# Substitutions in a nanobody against a NifB/NifX family protein

The target is a NifB/NifX family molybdenum-iron cluster-binding protein from Candidatus Hadarchaeum sp., possibly a single domain of it. The site is an exposed strand edge with neighbouring strands, loops and helices.

Target sequence: MAKVKIAIATDGRKGLGDEVAEHFAKAETFTIVTIEGKKAHVEIMENPAAKLLKGRGPTVVRLLRDNGVNTVVAGGFGSGSLALLRQGGFCVARVQPKVKVSEVIRSELYKNTF

Starting nanobody: QVQLVESGGGLVQAGDSLRLSCAASGRTSSVSIYAWFRQAPGKEREFVAAISRILGRTYYADSVRGRFTISKDNAKNTVNLRMNSLKSEDTAIYYCAAAHVLDFGRPSDPEDYDYWGQGTQVTVSS

A model of the two together, with the target as the first chain:
């Protein structure tokens, strides 16, 4: 199976136990899930852009690209962020807020990895 | 900016299998989800199946679950629909569609899809 690196917008550090944050660029953290074949690795990344007044979208997208992320998940996205994500070739998924990271990942791993 | 071309349609008998293919070209790196829809004469366009581009998560309408299989080849930019155990009610024009944003709760809404193919006819006779 192909290598996939997913950034899920979160406001905590609980990994799979966190809920998806409402806003992509304002999220406190990104929960990074790397899937290689049947293996998954979870790590937490701080979002240095969370406190910026301007330029959140460009900062976040650059950060995620530099870290090899190819898929992003959040409750919502600003139009500027979506434009940058589209230009960068990211897959983009929107979920209802407060859905757990584990629910997003289990669905992907269960249906497509097994 | 994304072009979709369907192929593989035709006339088959009930119980037969058929494989549809959708060739995607252009700015395909921005596509998050591909789908098949179908439209029978006198009916509204209905969702058949969808697949996410990177993760390969699949979605199926209840009427086709267990009979149809959607798959993709990211290297060739093709999305395929294998249709087994075909029934006369599967007769329709089948359309390939693509969208930039995947909405986990609603992959079946045609209004969320940005790009559409011209369609390929599938006719199932008894």
């Amino acid at each position: 199976m192909a290598k996939v690196k997913i950034a899920i917008a979160t406001d905590g550090r609980k990994g799979l136990g966190d809920e998806v944050a409402e806003h992509f660029a304002k999220a406190e953290t990104f929960t990074i899930v790397t899937i290689e074949g049947k293996k998954a690795h979870v790590e937490i990344m701080e979002n240095p852009a969370a406190k910026l007044l301007k330029g959140r979208g460009p900062t976040v997208v650059r950060l995620l690209r530099d870290n090899g992320v190819n898929t992003v998940v959040a409750g919502g996205f600003g139009s500027g962020s979506l434009a940058l994500l589209r230009q960068g070739g990211f897959c983009v998924a929107r979920v209802q807020p407060k859905v757990k990271v584990s629910e997003v990942i289990r669905s992907e791993l269960y249906k497509n990895t097994f | 900016q994304v072009q979709l071309v369907e192929s593989g349609g035709g006339l088959v008998q009930a119980g037969d299998s058929l494989r549809l293919s959708c060739a995607a070209s252009g700015r395909t790196s921005s596509v998050s989800i591909y789908a098949w829809f179908r439209q029978a004469p006198g009916k509204e366009r209905e969702f058949v199946a969808a697949i996410s581009r990177i993760l390969g998560r699949t979605y199926y309408a209840d009427s086709v679950r267990g009979r149809f299989t959607i798959s993709k080849d990211n290297a060739k930019n093709t999305v395929n629909l294998r249709m087994n155990s075909l029934k006369s009610e599967d007769t329709a024009i089948y359309y390939c569609a693509a969208a930039h944003v995947l909405d986990f709760g609603r992959p079946s809404d045609p209004e969320d899809y940005d790009y559409w193919g011209q369609g390929t006819q599938v006719t199932v006779s008894s």

Every structure and outcome here is computed by modelling the interface, not measured in a laboratory. Numbering runs sequentially along each chain, with no antibody scheme.

At the start, the binder's CDR3 pairs its backbone with target Val92 and Arg94, while CDR1 and CDR2 gather around target Cys91. Each design alters the binder and is compared with the working design, the best so far.

## I54H and H100D

Imagine the binder with I54H and H100D. How would its predicted affinity compare?

Result: Much lower. Ile54 in CDR2 rests on target Val4 and Cys91, and His100 in CDR3 on target Arg86. The variant has no reliable pose. Histidine may be too polar for the first patch, and aspartate lacks a ring to lay against the arginine, but neither is tested alone.

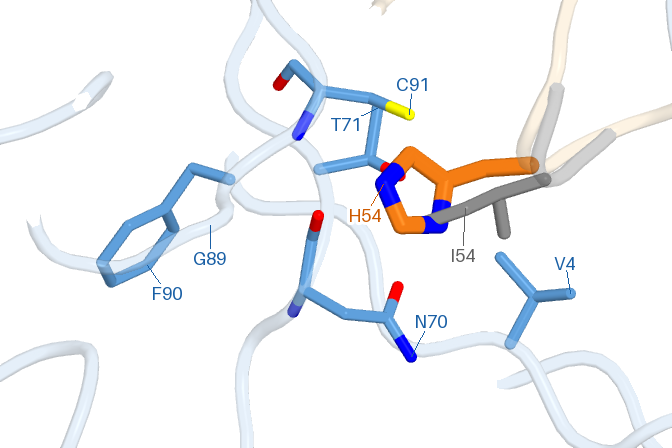
I54H near target Val4, Thr71 and Cys91, with the old side chain gray, the new one orange and target residues blue. Dashes in these pictures mark polar contacts in a single prediction; a bond that most other predictions lack is treated as absent in the text.

## L102P and D103Q

Do L102P and D103Q give a stronger predicted binder, a weaker one, or no change?

Result: A far weaker one. In CDR3, Leu102 makes backbone hydrogen bonds with target Val92 and Arg94, and Asp103 forms a salt bridge with that arginine. The model cannot place the variant confidently. Proline has no backbone NH and could break the pairing, though the lost charge may also matter.

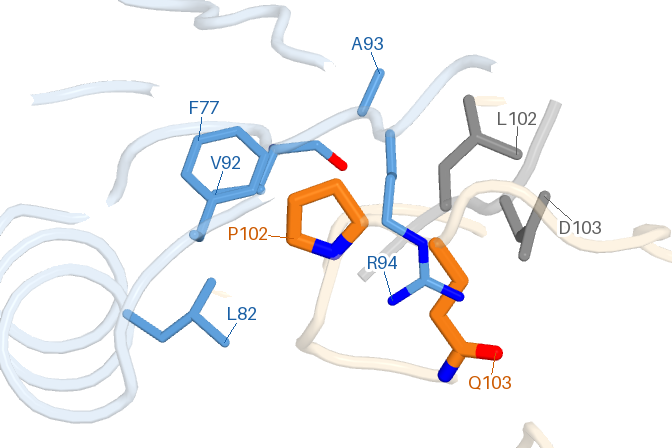
L102P and D103Q beside target Val92, Ala93 and Arg94.

## R53F and L102Y

Can R53F with L102Y be regarded as beneficial for predicted binding?

Result: No, the pair is detrimental. Arg53 in CDR2 lies against target Cys91, and Leu102 against target Ala93. With both aromatic, the pose is uncertain. Either ring might crowd the strand.

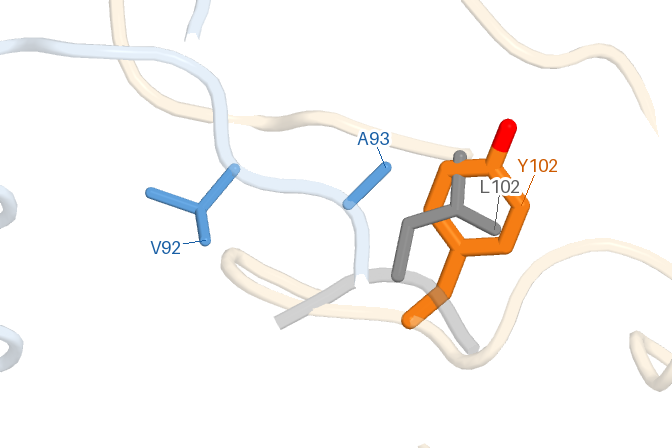
L102Y near target Val92 and Ala93.

## R53Y

A colleague expects R53Y to bind more poorly than the working design. Does the prediction agree?

Result: Yes, predicted binding is weaker. No dependable pose remains to replace Arg53's contact with target Cys91. This position seems to suit a flexible, basic chain better than a ring.

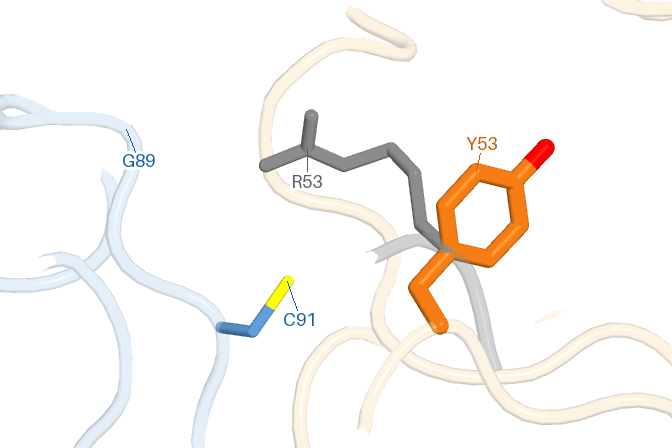
R53Y near target Gly89 and Cys91.

## S32G

Is S32G positive, negative or null for predicted affinity?

Result: Strongly negative. Ser32 in CDR1 touches target Cys91 and hydrogen-bonds to the backbone of Val92. Glycine leaves the pose unresolved, probably because it removes the hydroxyl and loosens the loop.

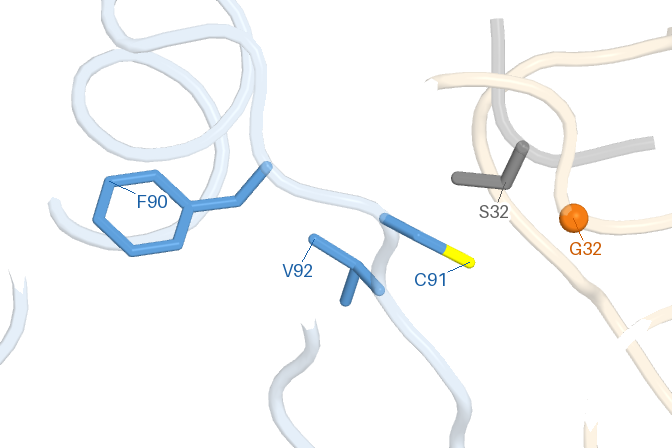
S32G beside target Phe90, Cys91 and Val92.

## G56L and D103N

Suppose the binder carries G56L and D103N. How does its modelled affinity compare?

Result: It is higher, and this becomes the working design. In CDR2, Gly56 grazes target Asn112, whereas leucine grazes Glu108. Asn103 trades the salt bridge with target Arg94 for a hydrogen bond, and binder His100 gains contact with target Val92. Neither substitution can take sole credit.

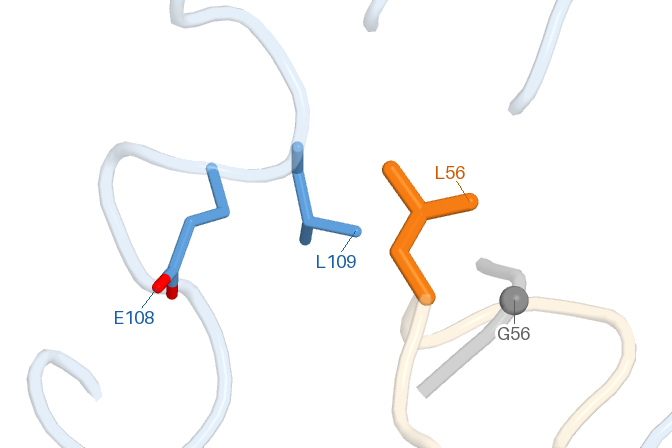
G56L near target Glu108 and Leu109.

## S32K and H100Y

Where do S32K and H100Y belong in the predictions: stronger, weaker or unchanged?

Result: Much weaker. Ser32 bonds to the target strand, while His100 now sits against target Leu85, Arg86 and Val92 and hydrogen-bonds to the Phe90 backbone. No trustworthy pose emerges, perhaps because larger side chains overfill these spaces.

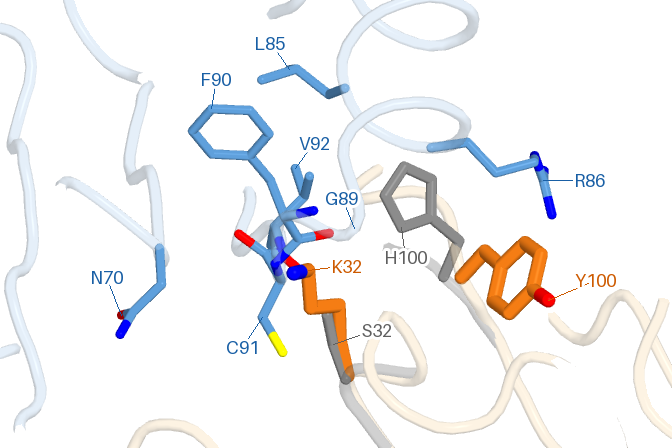
S32K and H100Y among target Leu85, Arg86, Phe90, Cys91 and Val92.

## R53K and L56I

Are R53K and L56I predicted to help engage the target?

Result: No, they are inconsequential, and are not kept. Lys53 settles onto target Cys91, which arginine only skims in the working design. Ile56 brushes target Leu109 and Asn112 instead of Glu108. Both substitutions preserve side-chain character, which may explain the tolerance.

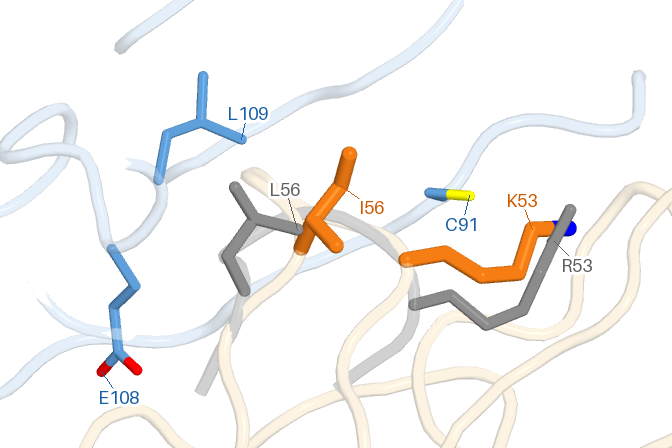
R53K and L56I near target Cys91, Glu108 and Leu109.

## S29A and I54V

A colleague expects S29A with I54V to weaken binding. Does the prediction agree?

Result: No, predicted binding is comparable, and the working design stands. Ser29 in CDR1 lightly touches target Gly89 and Cys91, and alanine only Gly89. Val54 retains isoleucine's contact with target Thr71 but loses Cys91. These losses appear to cost little.

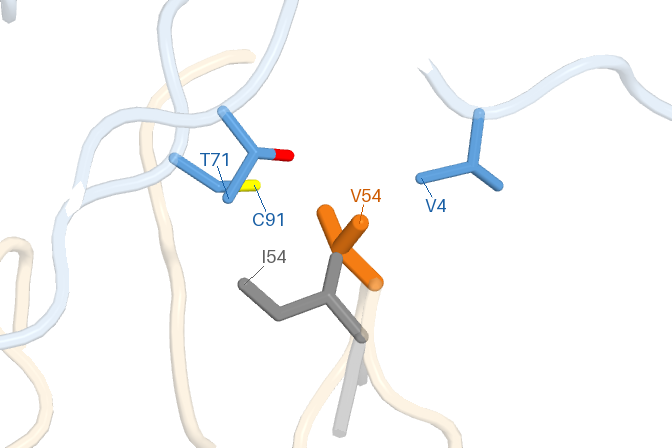
I54V near target Val4, Thr71 and Cys91.

## S32N

How does S32N rate for predicted affinity: positive, negative or null?

Result: Strongly negative. Asparagine can form hydrogen bonds, yet it yields no reliable pose. Since glycine also fails, serine's short hydroxyl seems closely matched to the backbone of target Val92.

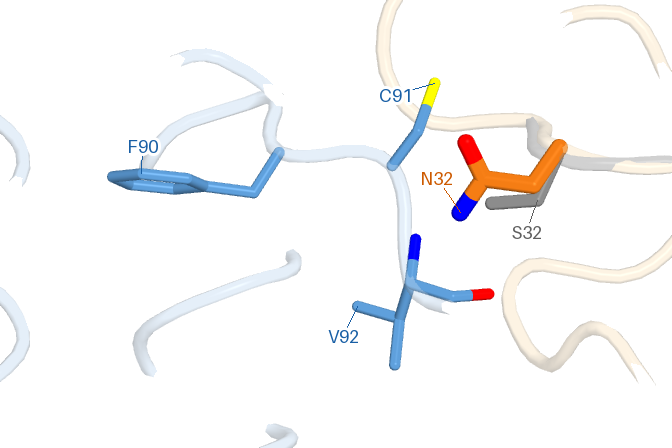
S32N beside target Phe90, Cys91 and Val92.

## I33A

Picture the working design with I33A. How would predicted affinity change?

Result: It rises, and I33A is carried forward. Neither side chain at this CDR1 position touches the target steadily. Binder Leu56 gains packing on target Asn112, while Asn103 loses its hydrogen bond to target Arg94. The contacts do not clearly explain the gain, which may come from the loops resettling.

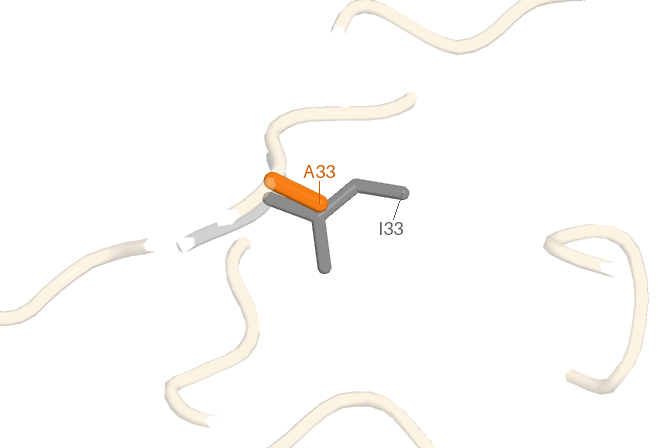
I33A, with no target residue close enough to draw.

## H100N

Does H100N make a stronger predicted binder, a weaker one, or no difference?

Result: A far weaker one. His100 combines packing on target Leu85, Arg86 and Val92 with a hydrogen bond to the Phe90 backbone. Asparagine is polar too, but its pose is uncertain, suggesting that the ring's shape matters.

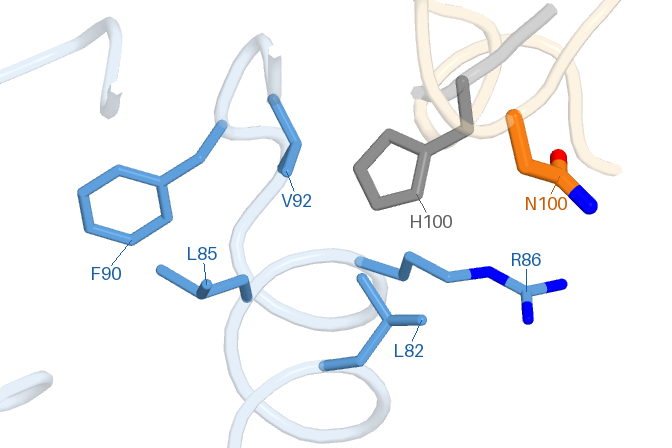
H100N among target Leu82, Leu85, Arg86, Phe90 and Val92.

## L56V

Is L56V beneficial for modelled binding?

Result: No, it is detrimental. Leu56 now nestles against target Leu109, Asn112 and Phe114, whereas valine just reaches Leu109. Binder Arg57 also loses a hydrogen bond to the backbone of target Glu103. Valine is probably too short to hold this patch.

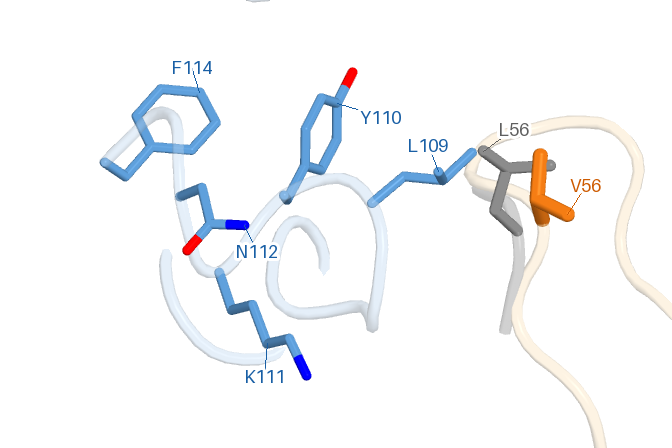
L56V near target Leu109, Asn112 and Phe114.

## S32K and H100W

A colleague expects S32K with H100W to bind more poorly. Does the prediction agree?

Result: Yes, predicted binding is far weaker. Ser32 and His100 hydrogen-bond to the backbones of target Val92 and Phe90, respectively, and their bulky replacements leave no convincing pose. Both positions are sensitive individually, so either could be responsible.

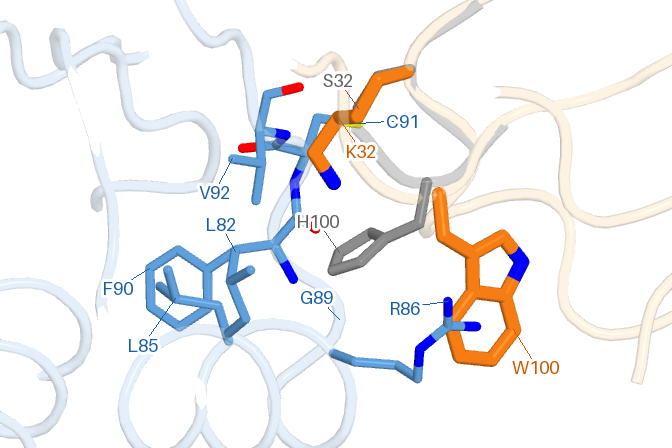
S32K and H100W among target Leu85, Arg86, Phe90, Cys91 and Val92.

## L102D

Would you rate L102D positive, negative or null for computed affinity?

Result: Strongly negative. Leu102 covers target Ala93 while its backbone pairs with the strand. Aspartate could in principle keep that pairing, yet the model finds no settled pose. A charge against this nonpolar surface is probably costly.

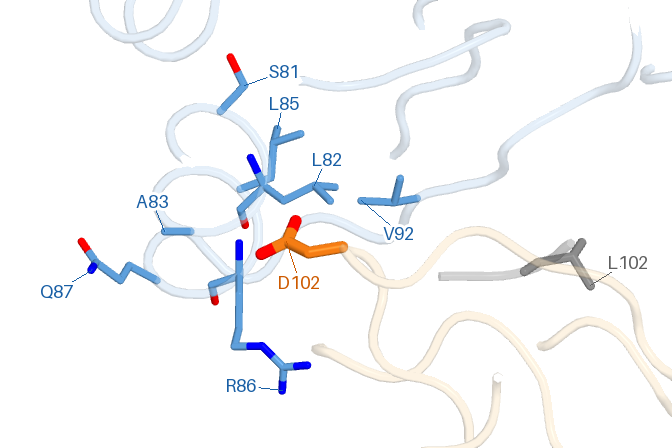
L102D with target Leu82, Leu85, Arg86 and Val92.

## L55P and L56I

With L55P and L56I in CDR2, how does predicted affinity compare?

Result: It is much lower, and the binder shifts. Leu55 presses on target Val104, whereas proline only skims Val95 and Val104. Residue 56 moves from target Leu109, Asn112 and Phe114 to Ser107 and Thr113. Binder Ile54 leaves target Thr71 and Cys91 for Ala93, and a new salt bridge from Arg53 to target Glu108 does not compensate. Proline is the likelier cause, since L56I was tolerated in an earlier pair.

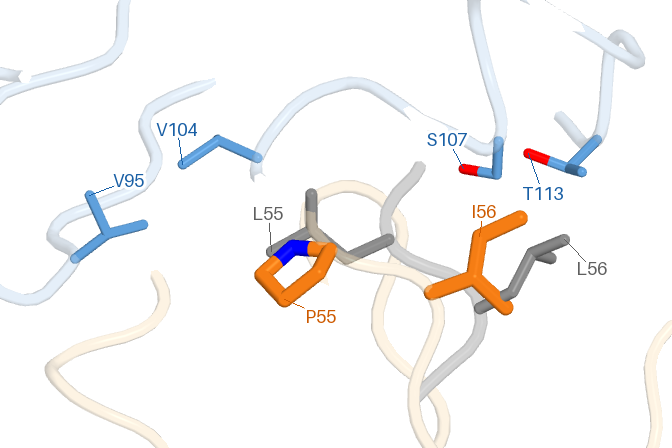
L55P and L56I near target Val95, Val104, Ser107 and Thr113.

## N103Y

Should N103Y be sorted as stronger, weaker or unchanged in predicted binding?

Result: Much weaker. Asn103 has only slight contact with target Arg94 and Gln96, yet tyrosine leaves the pose in doubt. Those contacts explain little; the ring may disturb the paired backbone on either side.

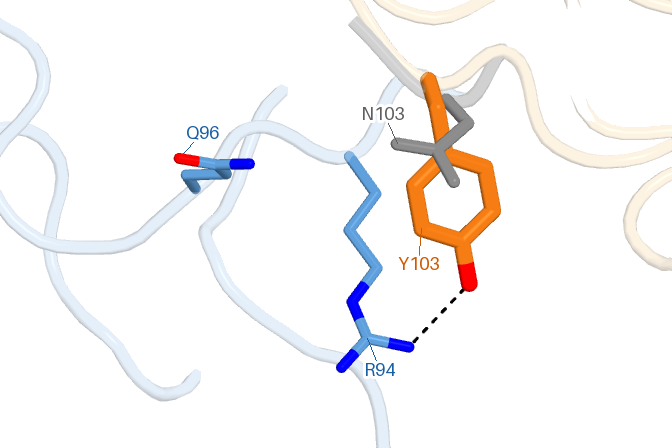
N103Y near target Arg94 and Gln96.

## I54F

Can I54F be considered beneficial for predicted binding?

Result: Yes, and it is kept. Ile54 contacts target Thr71 and Cys91, while phenylalanine reaches Ile6, Thr71, Val73 and Val104, apparently filling a hydrophobic pocket. The pose shifts, and binder Arg53 gains a hydrogen bond to the backbone of target Gly89. Binder Leu55 and Leu56 give up packing on target Val104 and Asn112, respectively.

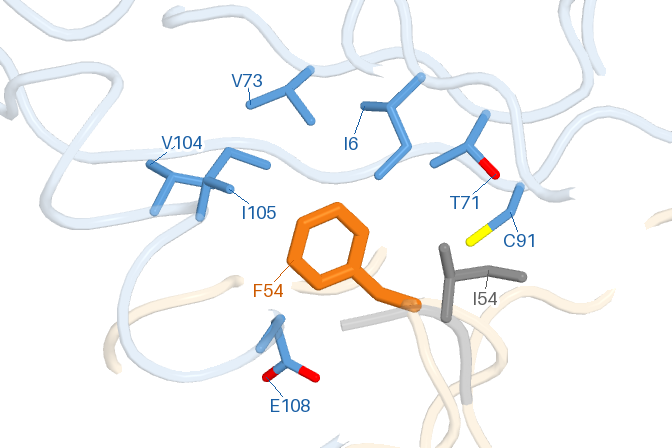
I54F among target Ile6, Thr71, Val73, Cys91 and Val104.

## What the target wants from a binder

The best design carries I33A, I54F, G56L and D103N. Its interface is confidently modelled, and it is predicted to bind far better than the start.

Final sequence: QVQLVESGGGLVQAGDSLRLSCAASGRTSSVSAYAWFRQAPGKEREFVAAISRFLLRTYYADSVRGRFTISKDNAKNTVNLRMNSLKSEDTAIYYCAAAHVLNFGRPSDPEDYDYWGQGTQVTVSS

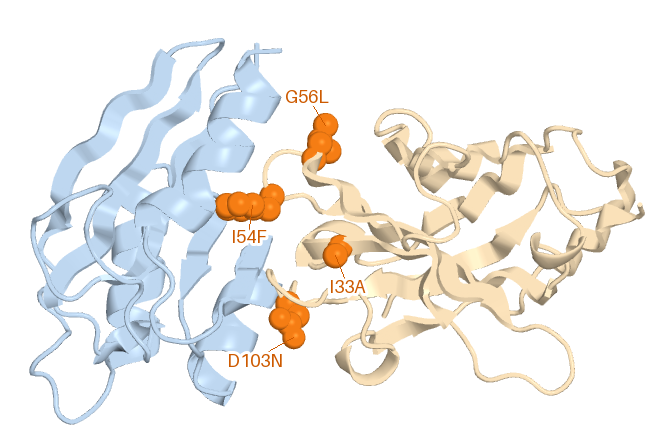
The final complex, with the target pale blue, the binder pale orange and side chains that differ from the start as orange spheres.

The predictions favor a binder that pairs the backbones of Leu102 and Phe104 with target Val92 and Arg94 while covering the nearby nonpolar side chains. Beside this pairing, they favor the small hydroxyl of Ser32 and the ring of His100. Position 103 does not appear to need a charge, and binder Asp112 supplies a salt bridge to target Arg94 in the final model.

In CDR2, they favor Phe54 in the hydrophobic pocket, Leu55 against target Val4, Ile6 and Ile35, a flexible basic residue at 53, and leucine over valine at 56. Binder Arg57 pairs with target Glu108. Away from the contact surface, alanine is preferred to isoleucine at 33.

The predictions argue against replacing Ser32 or His100, putting a charge at 102, or placing tyrosine at 53 or 103. Proline at 55 or 102 is also suspect, though each is tested only alongside another substitution.